Biochemist: The target is ribonuclease VapC from an unclassified Bacteroidota: MHLFDSNILIYHLNDALPPGVLGKVERWITEGALISVITRIEVMGYPQAETQRRQASRLLSLFDEVALQGPVVERTIDVRRRHRIRLPDAVIAATALVYGASLITRNRRDFQSIDGLQVIDPFSG

The starting minibinder is: MMDEAKFLLRMAARIRNRRARREFEKEIRRLRRELRKAGGEEAERILDELFRVAYRIKEQAAEEAAQ

Modelled complex:
Amino acid sequence: MHLFDSNILIYHLNDALPPGVLGKVERWITEGALISVITRIEVMGYPQAETQRRQASRLLSLFDEVALQGPVVERTIDVRRRHRIRLPDAVIAATALVYGASLITRNRRDFQSIDGLQVIDPFSG
Amino acid sequence: MMDEAKFLLRMAARIRNRRARREFEKEIRRLRRELRKAGGEEAERILDELFRVAYRIKEQAAEEAAQ
Repeated sequence: MHLFDSNILIYHLNDALPPGVLGKVERWITEGALISVITRIEVMGYPQAETQRRQASRLLSLFDEVALQGPVVERTIDVRRRHRIRLPDAVIAATALVYGASLITRNRRDFQSIDGLQVIDPFSG
Repeated sequence: MMDEAKFLLRMAARIRNRRARREFEKEIRRLRRELRKAGGEEAERILDELFRVAYRIKEQAAEEAAQ
């Protein structure tokens, strides 16, 4: 199970994924992949042309979106108490922990101190 | 911008059931041809249809993973 943060999705929308990375992303989405509602907010929250907005919305529709709900809220609180981490990142990390998912991100350093969290930078191999 | 139909064809290629895979690929290729001729709201409707195929591919992949 894989949870995507916004930076990988933004790379994809900009056609900036190398072929090897693109292959991993395609496989993970096909097998079933998650996003946090925070990721939808981050991806859709930019001012953008209607066609770009529709394209981003279509991409997001390929993921199972996890709401900011009881178990995720409680885990986010715990992560914030234990680590110096921005709230959006804490929600994403907590979501991955609650669902036992590997977090897919370019920002491994932002998450590497969080116990029990598997972090994958697909560019690193 | 990533070519949506190309991305979906690569997803379909991962389906193990040969008949299902071929039907997904055929449908995506048809929609891709239609998309190349379309503009405006017609193109948006075709893209919506493409992503409905993507959802069915994911469902098929989930069924195969459960076997």

Structural biologist: All the structures and binding outcomes here are computed predictions, not measurements.

Biochemist: The first round makes the binder substitution A54F. Better, worse or a tie?

Structural biologist: Predicted to be far worse. Binder Ala54, in helix 3, only grazes target Leu62, and with phenylalanine there is no reliable bound arrangement. The ring probably needs more room than this spot offers. The starting design remains the current lead.

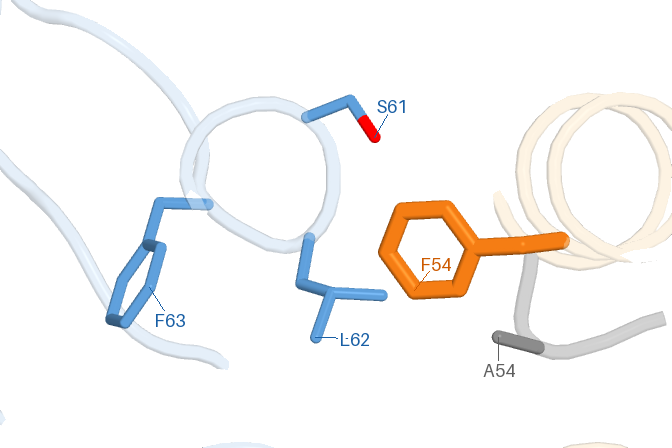
Binder A54F near target Ser61, Leu62 and Phe63, with the old side chain gray, the new one orange and target residues blue. The close-ups each come from a single predicted structure, whose polar contacts are dashed; the text goes by what most predictions agree on, which may be fewer bonds.

Biochemist: Should Y55K be carried forward?

Structural biologist: Yes, it is predicted to boost binding. Binder Tyr55, in helix 3, has no lasting contact with the target, whereas lysine rests against target Ser61. A slender, flexible side chain may settle more easily at this polar spot. Y55K joins the current lead.

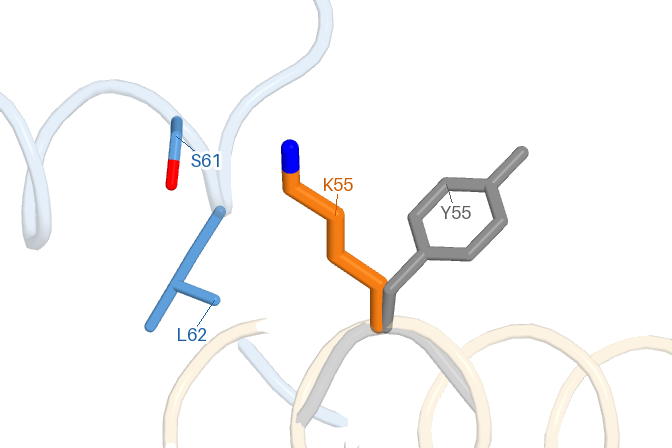
Binder Y55K beside target Ser61 and Leu62.

Biochemist: Is the L47F variant a poorer binder than the current lead?

Structural biologist: Yes, it is modelled as poorer. At this helix 3 position, leucine and phenylalanine both lie against target Arg58, so the contacts don't explain the drop. The binder keeps Leu47.

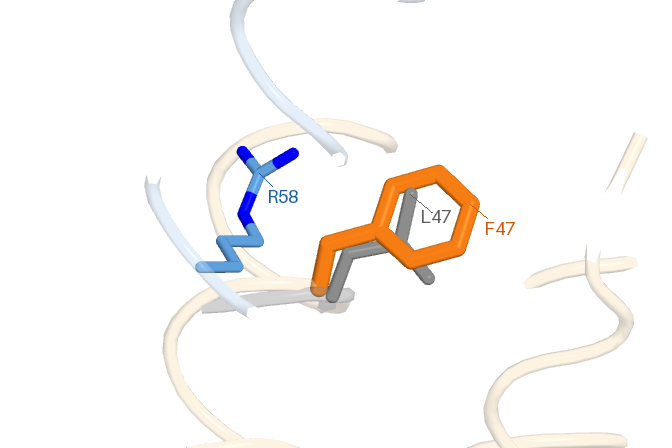
Binder L47F beside target Arg58.

Biochemist: How would you classify the effect of M11L on affinity: enhancing, neutral or detrimental?

Structural biologist: Strongly enhancing, by prediction. In helix 1, binder Met11 touches target Thr30, while leucine leans on target Glu26. Elsewhere, binder Met2 gains packing and a backbone-to-backbone hydrogen bond with target Leu13, and its backbone also bonds to target Gln55. Binder Glu41 loses its salt bridge to target Arg54. The shorter, branched leucine may seat the helix better, and it enters the current lead.

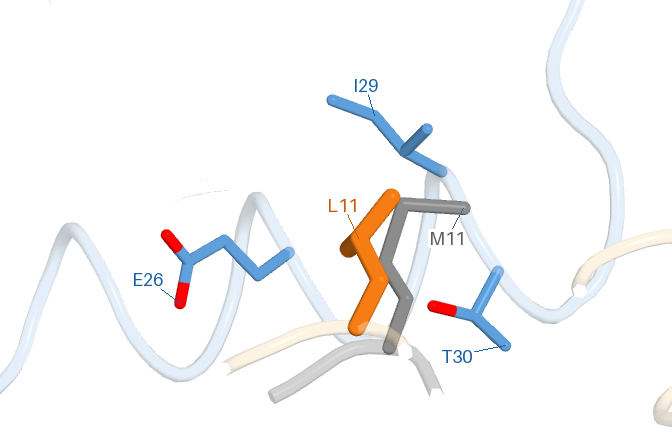
Binder M11L with target Glu26, Ile29 and Thr30.

Biochemist: What does F7Q do to the bound state?

Structural biologist: The modelled complex is greatly destabilised. Binder Phe7, in helix 1, nestles among target His12, Glu26, Ile29, Leu59 and Leu62, a patch that glutamine merely skims. Binder Met2 also trades its newly gained contacts for a backbone hydrogen bond to target Asp15, though the bridge from binder Glu41 to target Arg54 returns. A polar amide seems a poor replacement for a ring on this largely hydrophobic surface, so Phe7 stays.

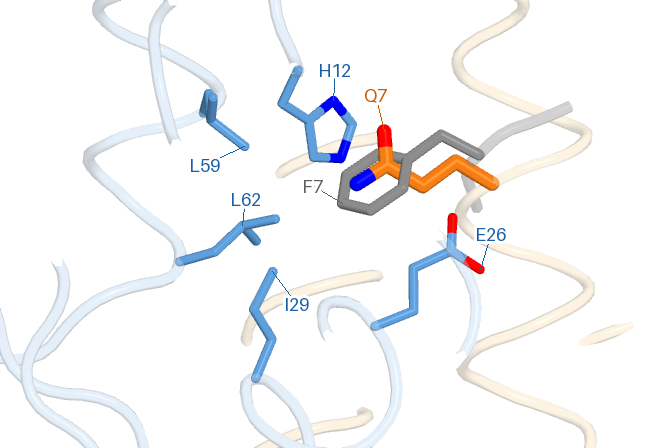
Binder F7Q among target His12, Glu26, Ile29, Leu59 and Leu62.

Biochemist: How would you tag M1N, F51Y and A62L together: better, worse or a tie?

Structural biologist: Worse in the prediction, so the current lead stands. In the binder's opening loop, Met1 rests on target Gln55, while asparagine only brushes that area. In helix 3, binder Tyr51 keeps phenylalanine's contacts with target Arg58 and Leu62, and binder Leu62 reaches target Glu31, which alanine does not. Binder Glu41 and Lys58 gain salt bridges to target Arg54 and Asp64 respectively, and binder Ala61 meets target Thr30. With the substitutions made together, none can be singled out for the decline.

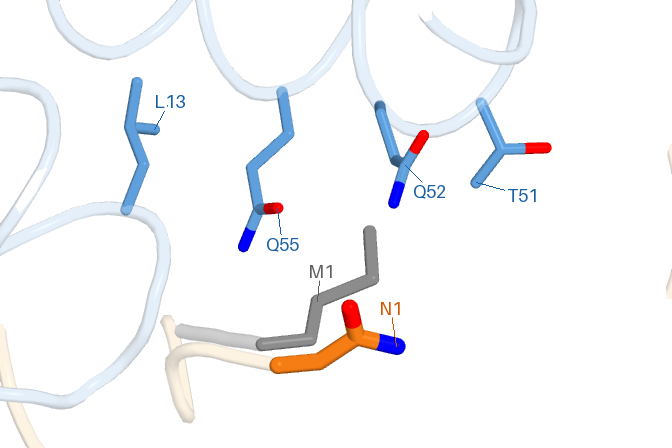
Binder M1N near target Leu13, Thr51, Gln52 and Gln55.

Biochemist: Should M2R go into the design?

Structural biologist: No, it is expected to undermine binding severely. Binder Met2, in the opening loop, lies against target His12, Leu13 and Gln55 and makes backbone hydrogen bonds there. Arginine gives all that up and hardly reaches target Asp15. Binder Met1 and Glu4 also let go of target Gln55, although binder Glu41 regains target Arg54. A charge in place of the nonpolar side chain may dislodge this whole end of the binder.

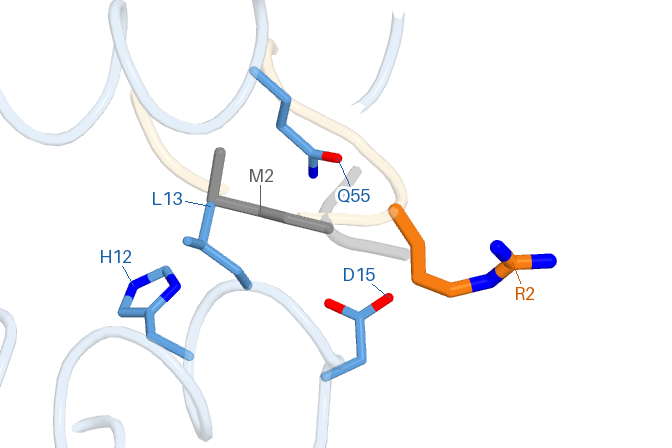
Binder M2R with target His12, Leu13, Asp15 and Gln55.

Biochemist: Does F51Y alone make a poorer binder than the current lead?

Structural biologist: No, it is predicted to be about equivalent. Either ring sits against target Arg58 and Leu62, so the added hydroxyl appears tolerated without being useful. The binder retains Phe51.

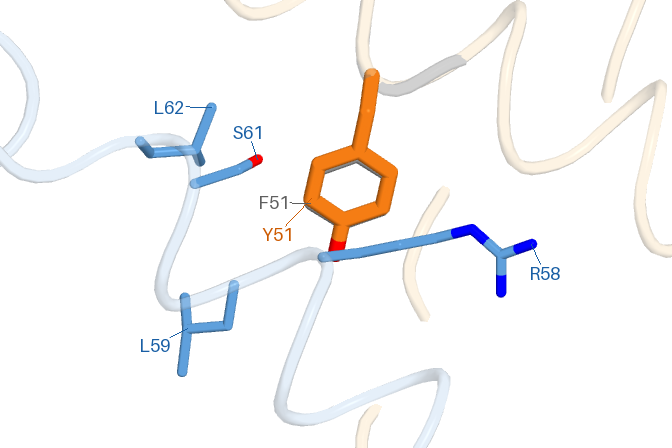
Binder F51Y beside target Arg58, Leu59, Ser61 and Leu62.

Biochemist: Is R14H enhancing, neutral or detrimental?

Structural biologist: Roughly neutral for computed affinity. Binder Arg14, in helix 1, hydrogen-bonds to the backbone of target Gly23 but lies against target Arg27, another positive charge. Histidine touches target Arg27 and Thr30 and lacks that bond. Less repulsion may offset the loss. Arg14 stays in the binder.

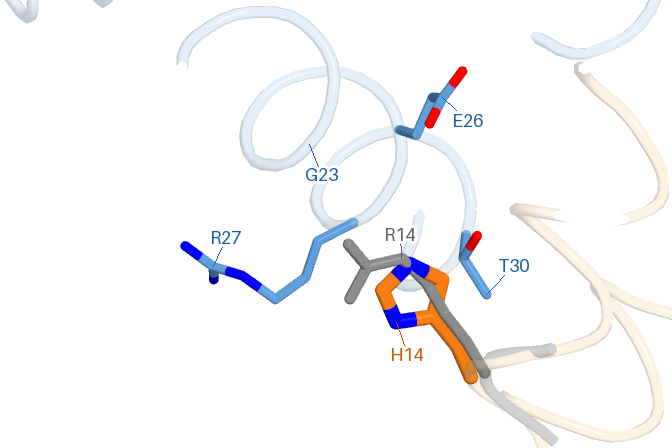
Binder R14H with target Gly23, Glu26, Arg27 and Thr30.

Biochemist: How would you characterise the joint impact of L50A, K58M and A62L on the bound state?

Structural biologist: It is predicted to be stabilised, and all three helix 3 substitutions enter the current lead. Binder position 50 makes no consistent target contact either way. Binder Lys58 hydrogen-bonds to the backbone of target Leu62, whereas methionine lies across target Ile29, Thr30 and Leu62. The binder's new Leu62 again reaches target Glu31.

Meanwhile, binder Leu11 gains target Ile29 and Thr30, and binder Glu4 pairs with target Arg58, while binder Met2 loses target Leu13 and its backbone bond to target Gln55. Fuller nonpolar packing around target Ile29 and Thr30 is a plausible reason, but no single substitution can take the credit.

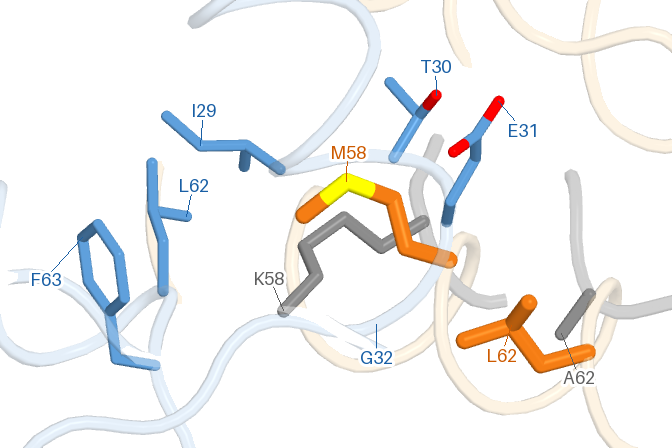
Binder K58M and A62L near target Ile29, Thr30, Glu31 and Leu62.

Biochemist: Next come M1N, R36E and F51Y together. Better, worse or a tie?

Structural biologist: A predicted tie, leaving the current lead unchanged. Binder Met1 contacts target Gln52 and Gln55, while asparagine makes only glancing contacts. Binder position 36, in helix 2, has no regular target partner with either charge. Binder Tyr51 keeps target Arg58 and Leu62 and adds target Leu59. The packing of binder Met1 thus seems dispensable, at least in this combination.

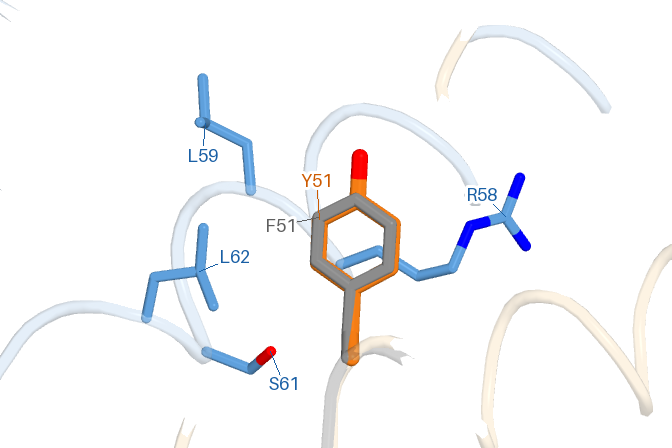
Binder F51Y with target Arg58, Leu59, Ser61 and Leu62.

Biochemist: Should F51D be taken forward?

Structural biologist: No, predicted binding falls sharply. Binder Phe51 covers target Arg58 and Leu62, but the aspartate variant has no dependable placement on the target. Although an acid might look like a partner for arginine, this site apparently needs a ring against the leucine and the arginine's hydrocarbon stem.

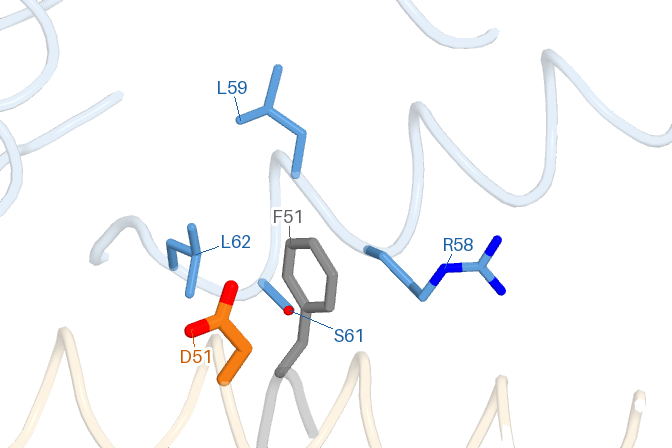
Binder F51D, overlaid on the earlier design's pose, with target Arg58, Leu59, Ser61 and Leu62.

Biochemist: On the current lead as it now stands, does F51Y alone give a poorer binder?

Structural biologist: No, it is again modelled as equivalent. Both rings contact target Arg58 and Leu62. Binder Met2 picks up packing and a backbone hydrogen bond with target Gln55, and binder Phe7 reaches target Ile29, yet these bring no clear benefit. Phenylalanine stays.

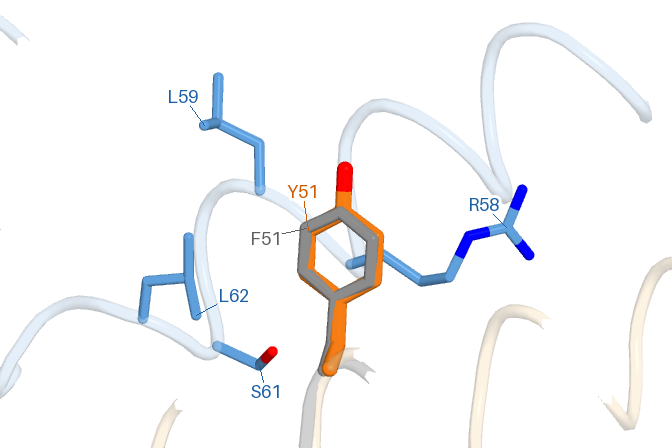
Binder F51Y near target Arg58, Leu59, Ser61 and Leu62.

Biochemist: Would you call E25Q enhancing, neutral or detrimental?

Structural biologist: Neutral, as computed. Neither glutamate nor glutamine at this helix 2 position engages the target, which is probably why removing the charge matters little. It isn't carried forward.

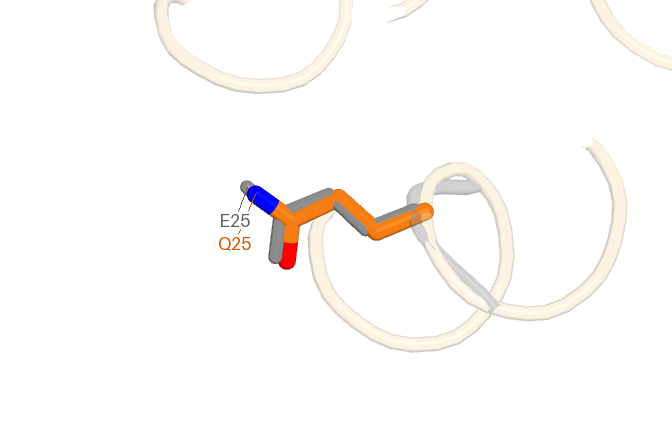
Binder E25Q, with no target residue near enough to be drawn.

Biochemist: How does E59Q affect the bound state?

Structural biologist: Its predicted stability is essentially unaltered. Binder Glu59, in helix 3, sits near the like charge of target Asp64, while glutamine makes no persistent contact. That repulsion seems to cost little, and the current lead keeps its glutamate.

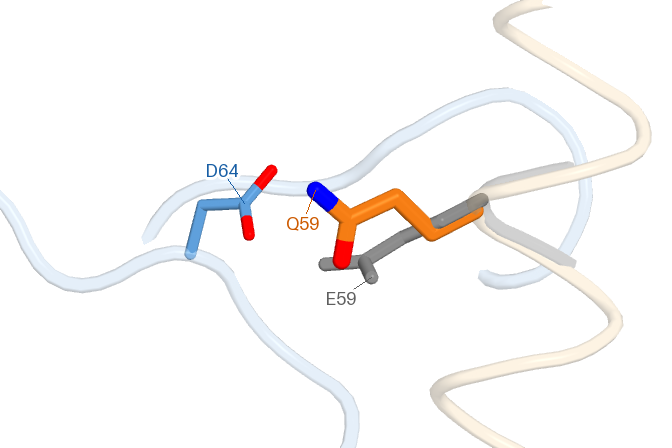
Binder E59Q near target Asp64.

Biochemist: Which tag does A54K get: better, worse or a tie?

Structural biologist: Far worse, by prediction. Binder Ala54 lightly brushes target Leu62, and lysine leaves no convincing model of the complex. Since phenylalanine does the same with very different chemistry, size is the likely problem. Alanine stays.

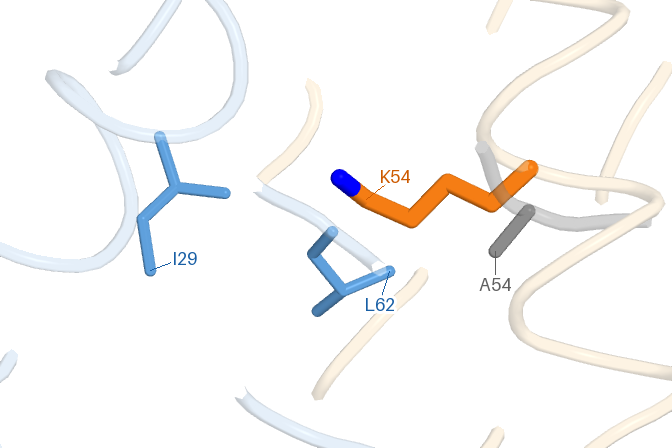
Binder A54K, overlaid on the earlier design's pose, with target Ile29 and Leu62.

Biochemist: Should M2S, F7Y and F51D go forward as a set?

Structural biologist: No, they are expected to weaken binding greatly. In the current lead, binder Met2 touches target His12, binder Phe7 touches target His12, Leu59 and Leu62, and binder Phe51 touches target Arg58 and Leu62. The variant has no trustworthy bound arrangement. F51D does that by itself, so this round says little about the other two.

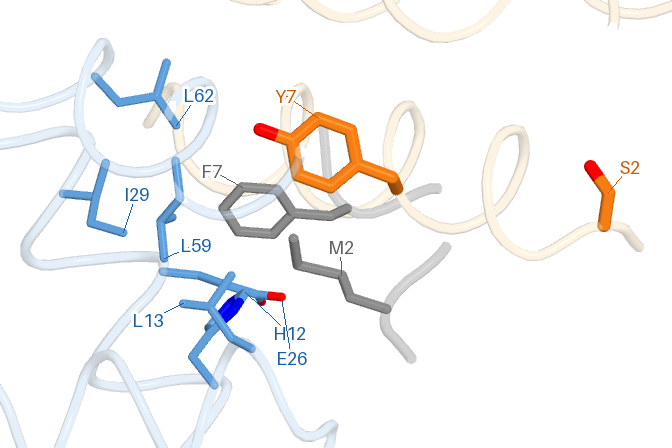
Binder F7Y and M2S, overlaid on the earlier design's pose, near target His12, Leu13, Ile29, Leu59 and Leu62.

Biochemist: Which design comes out best overall?

Structural biologist: The one carrying M11L, L50A, Y55K, K58M and A62L. Its interface is confidently modelled, and it is predicted to bind far better than the starting design. Its sequence is: MMDEAKFLLRLAARIRNRRARREFEKEIRRLRRELRKAGGEEAERILDEAFRVAKRIMEQALEEAAQ

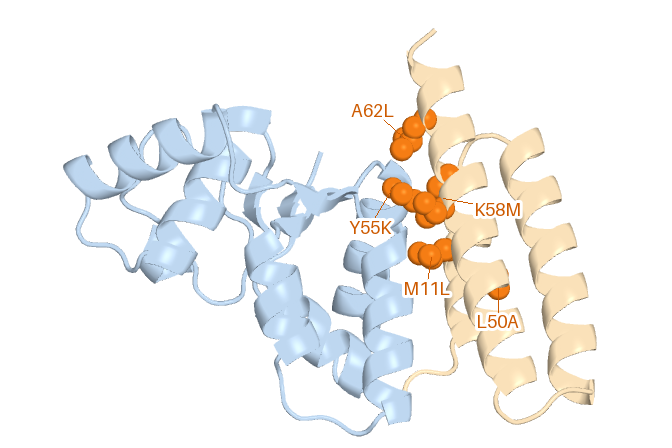
The whole final complex, with the target pale blue, the binder pale orange and side chains that differ from the start as orange spheres.

Biochemist: So what does this target want from a binder?

Structural biologist: The predictions favor a hydrophobic centre built from helices 1 and 3. That means phenylalanine at binder position 7 against target His12, Leu59 and Leu62, and phenylalanine or tyrosine at binder position 51 against target Arg58 and Leu62. Leucine at binder position 11, over target Glu26, Ile29 and Thr30, gives the largest predicted gain. Binder Met58 and Leu62 extend the packing, though they are favored only as a group with Ala50.

Complementary charges surround that centre in the model. Lysine is preferred to tyrosine at binder position 55, where it ends up bonding to target Asp64 and the backbone of target Leu62. Binder Glu4, Glu44 and Asp48 pair with target Arg58, binder Glu41 with target Arg54, binder Arg10 and Arg14 with target Glu26, and binder Arg16 with target Glu31, though most of these pairs go untested.

The predictions argue against bulk at binder position 54, phenylalanine for leucine at 47, glutamine at 7, and replacing binder Met2 with arginine or Phe51 with aspartate. They favor keeping those positions nonpolar and closely sized to the space available, with charges left to the rim.